Target, the Tll1059 protein from Cyanophyceae: MVSSPSPLTSTDLNALAERIRMAAAQANGNVHDLLALLRLLEQLHREICDNQFQAALPTNRQALYKLLRDIETNGGWPYIPRKRLESFLGLVQEASDPHER

Starting design, a 77-residue minibinder: GLRELLRRIERAESEKEAVRIAKRFASESLDRILERLRRDLSEEAYREAEEELEKIFGAAYIIALYEIKQEEKERNQ

Structure prediction before any mutation:
Amino acid sequence: MVSSPSPLTSTDLNALAERIRMAAAQANGNVHDLLALLRLLEQLHREICDNQFQAALPTNRQALYKLLRDIETNGGWPYIPRKRLESFLGLVQEASDPHER
Amino acid sequence: GLRELLRRIERAESEKEAVRIAKRFASESLDRILERLRRDLSEEAYREAEEELEKIFGAAYIIALYEIKQEEKERNQ
Repeated sequence: MVSSPSPLTSTDLNALAERIRMAAAQANGNVHDLLALLRLLEQLHREICDNQFQAALPTNRQALYKLLRDIETNGGWPYIPRKRLESFLGLVQEASDPHER
Repeated sequence: GLRELLRRIERAESEKEAVRIAKRFASESLDRILERLRRDLSEEAYREAEEELEKIFGAAYIIALYEIKQEEKERNQ
């Protein structure tokens, strides 16, 4: 029995991955169903990043540096959504968003 | 590389400067990678570019989320 809150285990993640792989296999050969699954996964990734992940981020640069170093060592970088990448690189949005801090 | 980005972010004078450093580093890294690919179109060069970009943009994304968190903190104070 784990304490509350419970850590997310590799067994938990593997079970989620298996269910997603089964859905992809069920959709095999159907581009529209596969696209719907890809859209769902992108949506969930964005929601988790913008809510739970952001809320869990450190509140100071030293702790942020340590987190980034840990990811550099162990891997597992999140993917940046296209719109945010464009804004971050200053392609279209930096020219039109002078209020970015 | 990525270690240099992390060092500069740690030493930045402010949170805004850390984000600007990350944006500039990501843009410059992309330019460098594209220039190298113009000289070498091998599958190995493409794989190396993908790995480097994954790290750079992944770090940039985390830093962008951090910036939003700091902006929310300032607004609530």

The site is mostly helical, with loops at target residues 57–60 and 77–80. The binder's third helix lies against a hydrophobic surface that includes target F53, L68, W77, P78 and F88. Its first helix runs past target Y65 and E72, and its second meets target R61 and F88. Nothing here was measured: every structure and effect comes from a structure prediction model.

## Candidate 1

With L6D, E71Y and K73R in the binder, predicted affinity falls. The model cannot place this candidate reliably. Binder L6 rests against target Y65, L68 and R69, while the other two positions have little contact. Putting a charge on that hydrophobic contact is a plausible cause, though it is not tested alone.

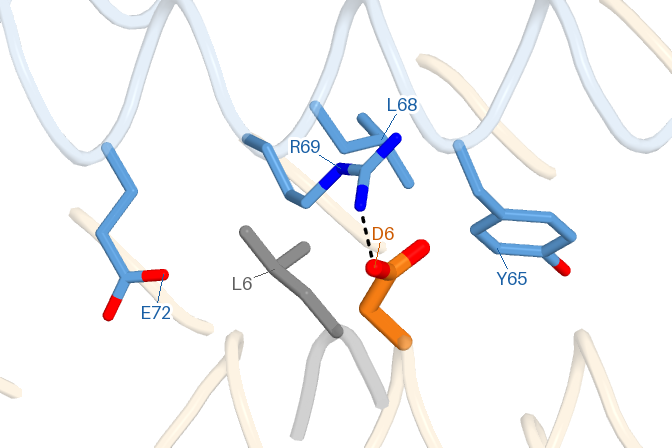
Binder L6D beside target Y65, L68, R69 and E72, with the old side chain gray, the new one orange and target residues blue. Only one of the repeated predictions is pictured each time, with dashes for its possible hydrogen bonds; the text goes by what most predictions agree on, which may be fewer bonds.

## Candidate 2

E71D leaves the ranking essentially unchanged and is not kept. Neither acid makes a lasting contact with the target, which probably explains why the shorter side chain matters so little.

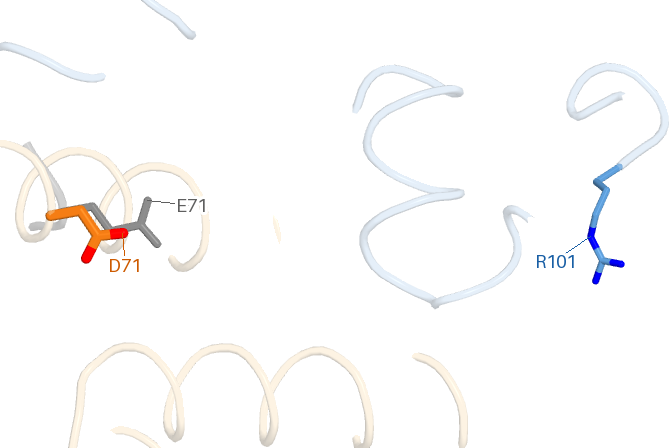
Binder E71D, shown with target R101.

## Candidate 3

Together, I9Y, E10I and I62D rank worse, and the docking becomes uncertain. In the starting design, the backbone of binder I9 hydrogen-bonds to target R61, and binder E10 touches target Y65. Binder I62 sits among target F53, L68, W77 and P78. Burying a carboxylate there should be costly, but the other substitutions may contribute.

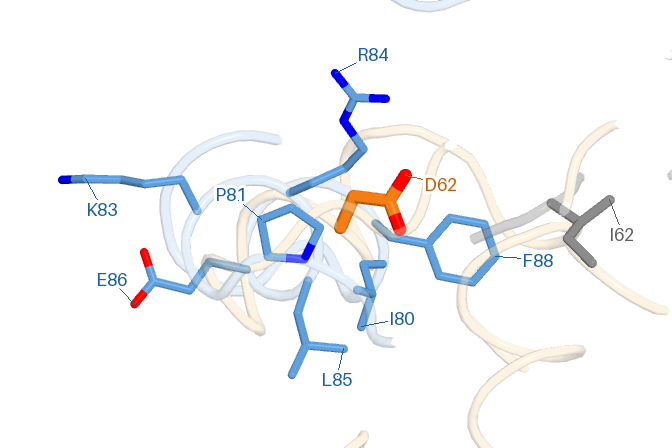
Binder I62D, laid onto the earlier design's pose, with target I80, R84, L85 and F88.

## Candidate 4

The predicted effect of A12D, K16W and Y61W is negative. No dependable pose emerges. The backbone of binder A12 bonds to target R61, whereas binder K16 has no regular partner. Binder Y61 fits against target C49, the P78–P81 stretch and R84, where a larger ring may not fit. The three effects cannot be separated.

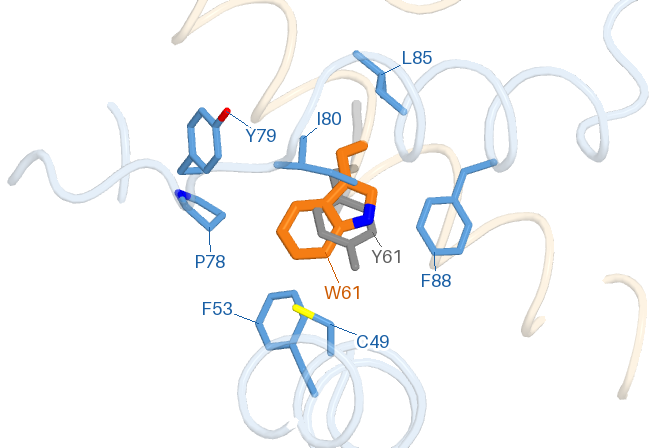
Binder Y61W among target C49, F53, P78, Y79, I80 and F88.

## Candidate 5

A12R alone is predicted to destabilize the complex. The binder's position becomes unclear. Alanine's bond to target R61 uses only the backbone, so the contacts do not directly explain this. With aspartate also appearing here in a poorer candidate, this binder loop may prefer a small, uncharged residue.

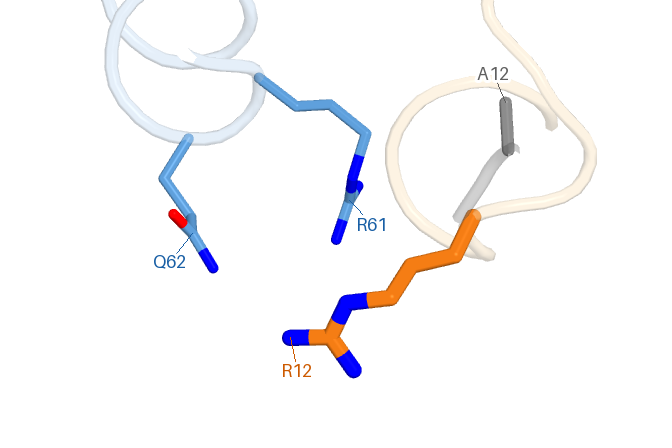
Binder A12R near target R61 and Q62.

## Candidate 6

Predicted affinity falls with E10I, K69M and E71A, and no trustworthy arrangement is found. Binder K69 donates hydrogen bonds to the backbone of target Q54, A55 and L57, which methionine cannot do. That loss is a likely contributor, though the contact of binder E10 with target Y65 is also at stake. Binder E71 has no partner to lose.

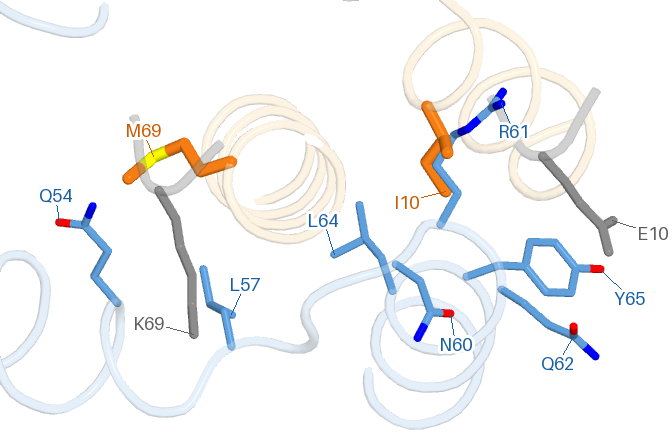
Binder K69M and E10I, laid onto the earlier design's pose, with target Q54, L57, R61 and Y65.

## Candidate 7

The combination of K16Q, A59Y and Q70N ranks worse. Its placement is unresolved. Binder K16 and Q70 contribute little contact, but binder A59 lies directly against target W77. A tyrosine may crowd that ring, although A59Y is not isolated.

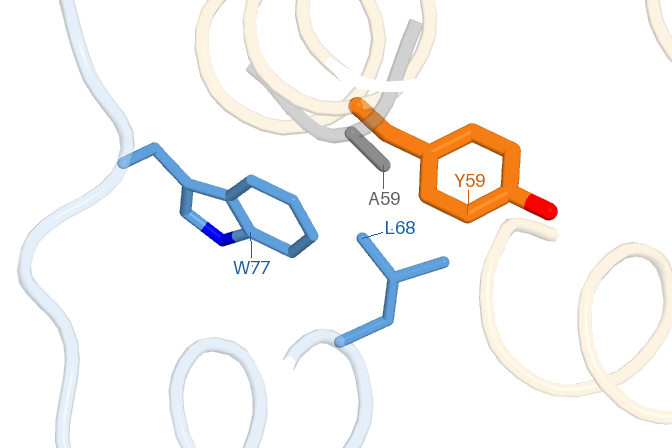
Binder A59Y beside target L68 and W77.

## Candidate 8

For L2A, A26V and I62Y, the predicted effect is negative, with no clear binding mode. L2A shortens a side chain touching target E72 and W77, and A26V adds bulk next to target F88. I62Y puts a large ring with a hydroxyl into the hydrophobic pocket that isoleucine occupies. Any of these could disturb the fit.

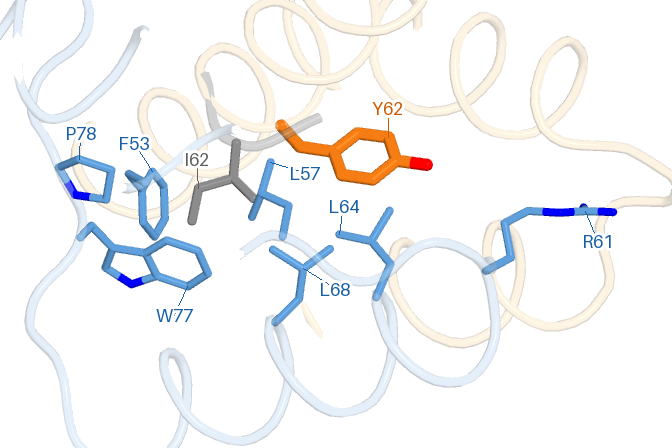
Binder I62Y, laid onto the earlier design's pose, with target F53, L57, L68, W77 and P78.

## Candidate 9

L6M, R11K and I68L have a roughly neutral predicted effect, so the starting design stays. Binder M6 keeps leucine's contacts with target Y65, L68 and R69, suggesting that another flexible hydrophobic chain serves. Binder position 11 remains unengaged and position 68 peripheral. Elsewhere, binder F57 loses target L89 and binder K69 loses its bond to the target Q54 backbone, without evident net cost.

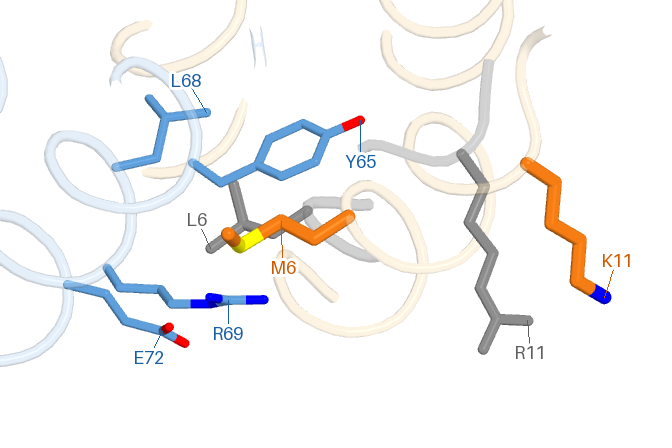
Binder L6M and R11K, with target Y65, L68, R69 and E72.

## Candidate 10

With Y66F, predicted affinity rises, and this becomes the best design so far. Removing the hydroxyl gives up a hydrogen bond to the target R61 backbone. The ring keeps target N60 and L64 and now also meets P58 and T59, while binder E15 takes over bonding to the R61 backbone. Binder L6 gains target E72, and binder F57 loses target L89. A nonpolar ring may simply settle better against this loop.

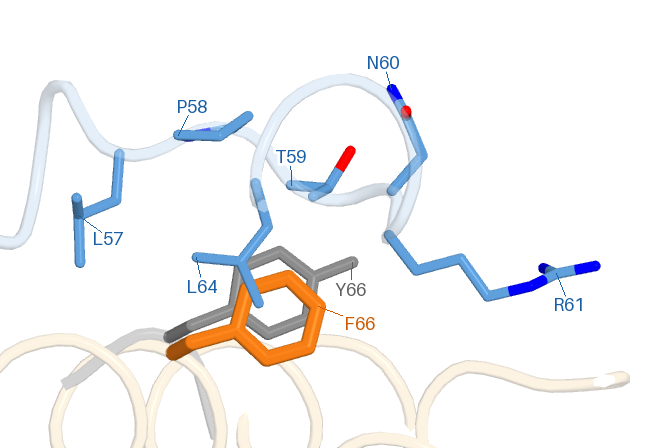
Binder Y66F against target P58, T59, N60, R61 and L64.

## Candidate 11

E54R, added to the Y66F design, ranks far worse. The model no longer settles on a pose. Binder E54 only grazes target W77 and Y79, so direct contacts do not explain the drop. Reversing the charge might upset the binder's own electrostatics.

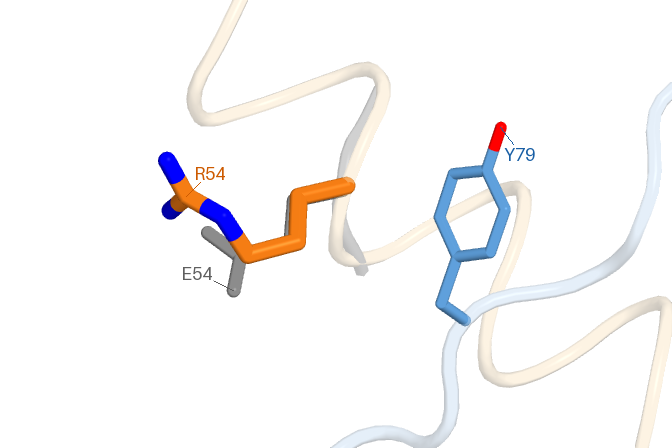
Binder E54R near target Y79.

## Candidate 12

R3K, K23T and K69R are predicted to stabilize the complex greatly, and all three join Y66F in the best design so far. Binder R69 keeps lysine's hydrogen bonds to the backbone of target Q54, A55 and L57 and adds P58. Arginine's broad donor group seems well suited to these carbonyls at the end of a helix.

Binder T23 contacts target L85, E86 and L89, where lysine touched F88. Nearby, binder K16 and V19 reach target V92, and binder R20 reaches target L89. The first helix loosens: position 3 loses its salt bridge to target E72, binder L2 leaves target W77, and binder L6 leaves target L68 and R69. Closer engagement of the second helix may outweigh those losses, but no single substitution can be credited.

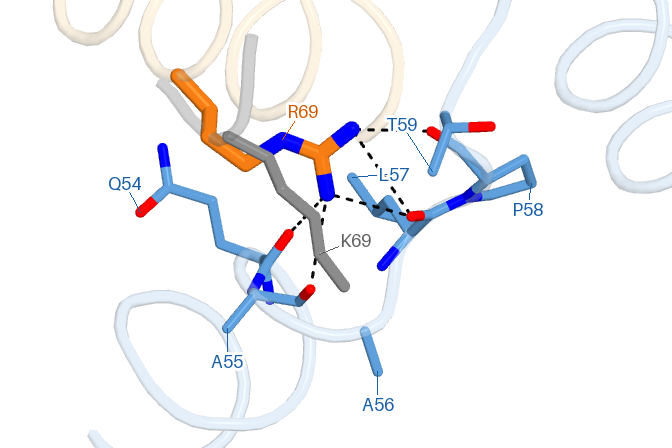
Binder K69R with target Q54, A55, A56, L57, P58 and T59.

## Candidate 13

Predicted affinity falls sharply with R20Q, A26T and R69Q, and the binder cannot be docked with confidence. Binder R20 leans on target L89, and binder A26 only brushes target L85. Glutamine at 69 is shorter than arginine and uncharged, so it probably cannot sustain the same backbone bonds. Its share of the loss is unknown.

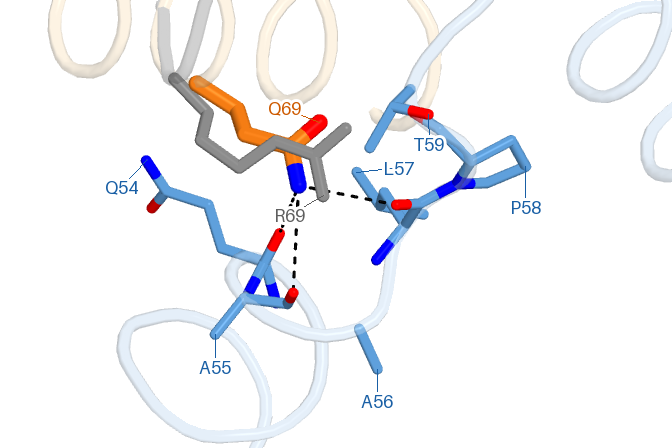
Binder R69Q beside target Q54 through T59.

## Candidate 14

E54R, now on the candidate 12 design, has a strongly negative predicted effect. This time a pose is obtained, and arginine, like glutamate, only skims target W77. The changes lie elsewhere. Binder L2, L6 and I9 gain contacts with target W77, L68 and Y65, respectively. Binder L6 loses target Y65, binder K16 loses target V92, and binder S27 loses its hydrogen bond to target E86. The effect appears indirect, and its cause remains unclear.

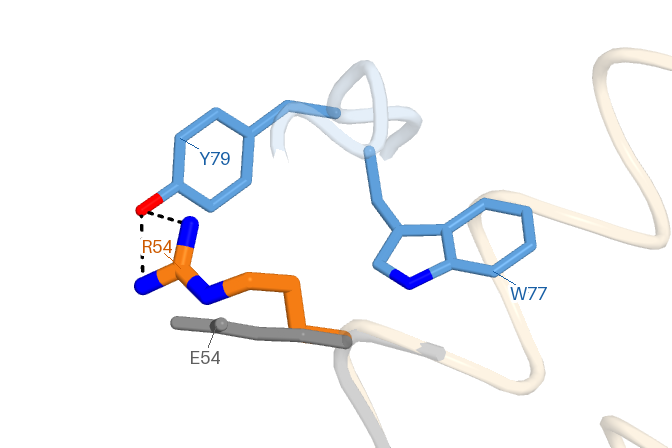
Binder E54R with target W77 and Y79.

## Candidate 15

The set I62W, I63F and R69S ranks much worse and yields no credible pose. Binder I62 nests among target F53, L57, L68, W77 and P78, and binder I63 also touches target L68. Larger rings may overfill this space, while serine is probably too short to reach the backbone held by binder R69. Both explanations could apply.

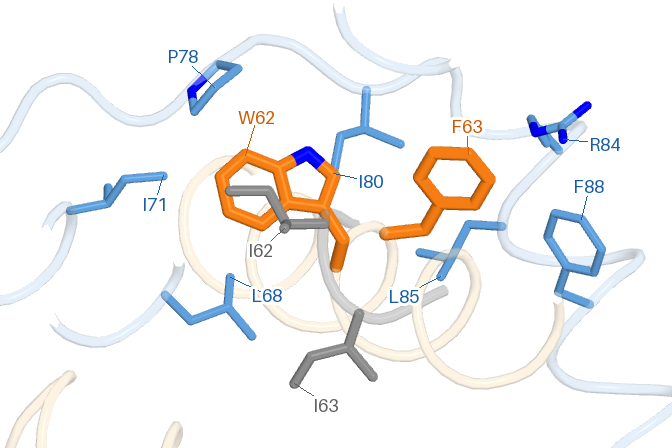
Binder I62W and I63F, with target L68, I71, P78, I80, L85 and F88.

## Candidate 16

R24K, G58A and L65Q are predicted to destabilize the complex severely. Binder Q65 hydrogen-bonds to target Q54 but gives up leucine's contact with target F53. Binder A58 presses against target W77 and P78, which glycine hardly reached, and binder K24 loses arginine's contact with target L89.

The first helix gains contacts, including a salt bridge from binder E10 to target R69, but binder K16, R20 and T23 lose target V92, L89 and L85, respectively. The new contacts seem not to repay the lost hydrophobic packing, though no substitution is isolated.

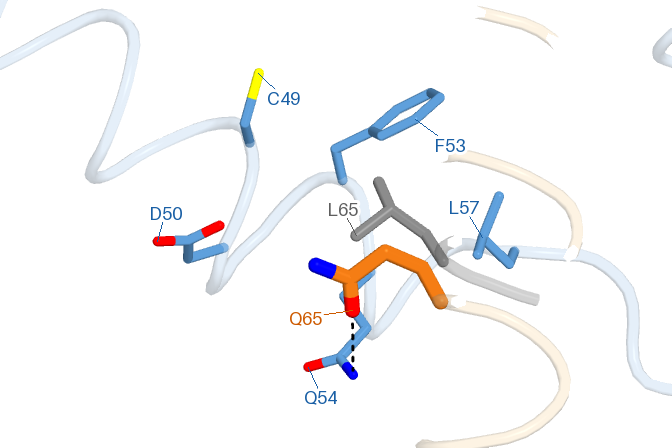
Binder L65Q beside target C49, D50, F53, Q54 and L57.

## What the target favors

The best design overall is candidate 12, which carries R3K, K23T, Y66F and K69R and ranks far better than the start, with a confidently predicted interface.

Final sequence: GLKELLRRIERAESEKEAVRIATRFASESLDRILERLRRDLSEEAYREAEEELEKIFGAAYIIALFEIRQEEKERNQ

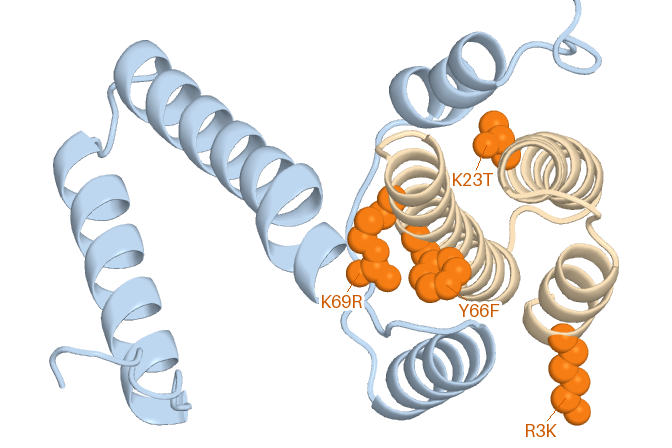
The whole final complex, with the target pale blue, the binder pale orange and side chains that differ from the start as orange spheres.

The predictions favor a largely hydrophobic third helix. Binder I62, I63 and L65 supply aliphatic chains to the surface around target F53 and L68, and a small A59 sits against target W77. Binder Y61 lies along target P78–I80 and hydrogen-bonds to target D50 and R84. At binder position 66, phenylalanine is preferred to tyrosine, the only gain traced to a single substitution. Position 69 appears to need a long, positively charged donor for the backbone of target Q54–P58.

The favored design also lays its second helix along target L85, F88, L89 and V92, using binder K16, V19, R20, T23 and R24. Salt bridges link binder D31, K55 and E67 to target R82, E72 and R61, respectively. The first helix appears to tolerate leucine or methionine at position 6, and to give up some contact without harm.

The predictions argue most directly against arginine at binder positions 12 and 54. Evidence from combined substitutions also disfavors aspartate at 6 or 62, larger rings at 59 and 61–63, glutamine at 65, and uncharged residues at 69.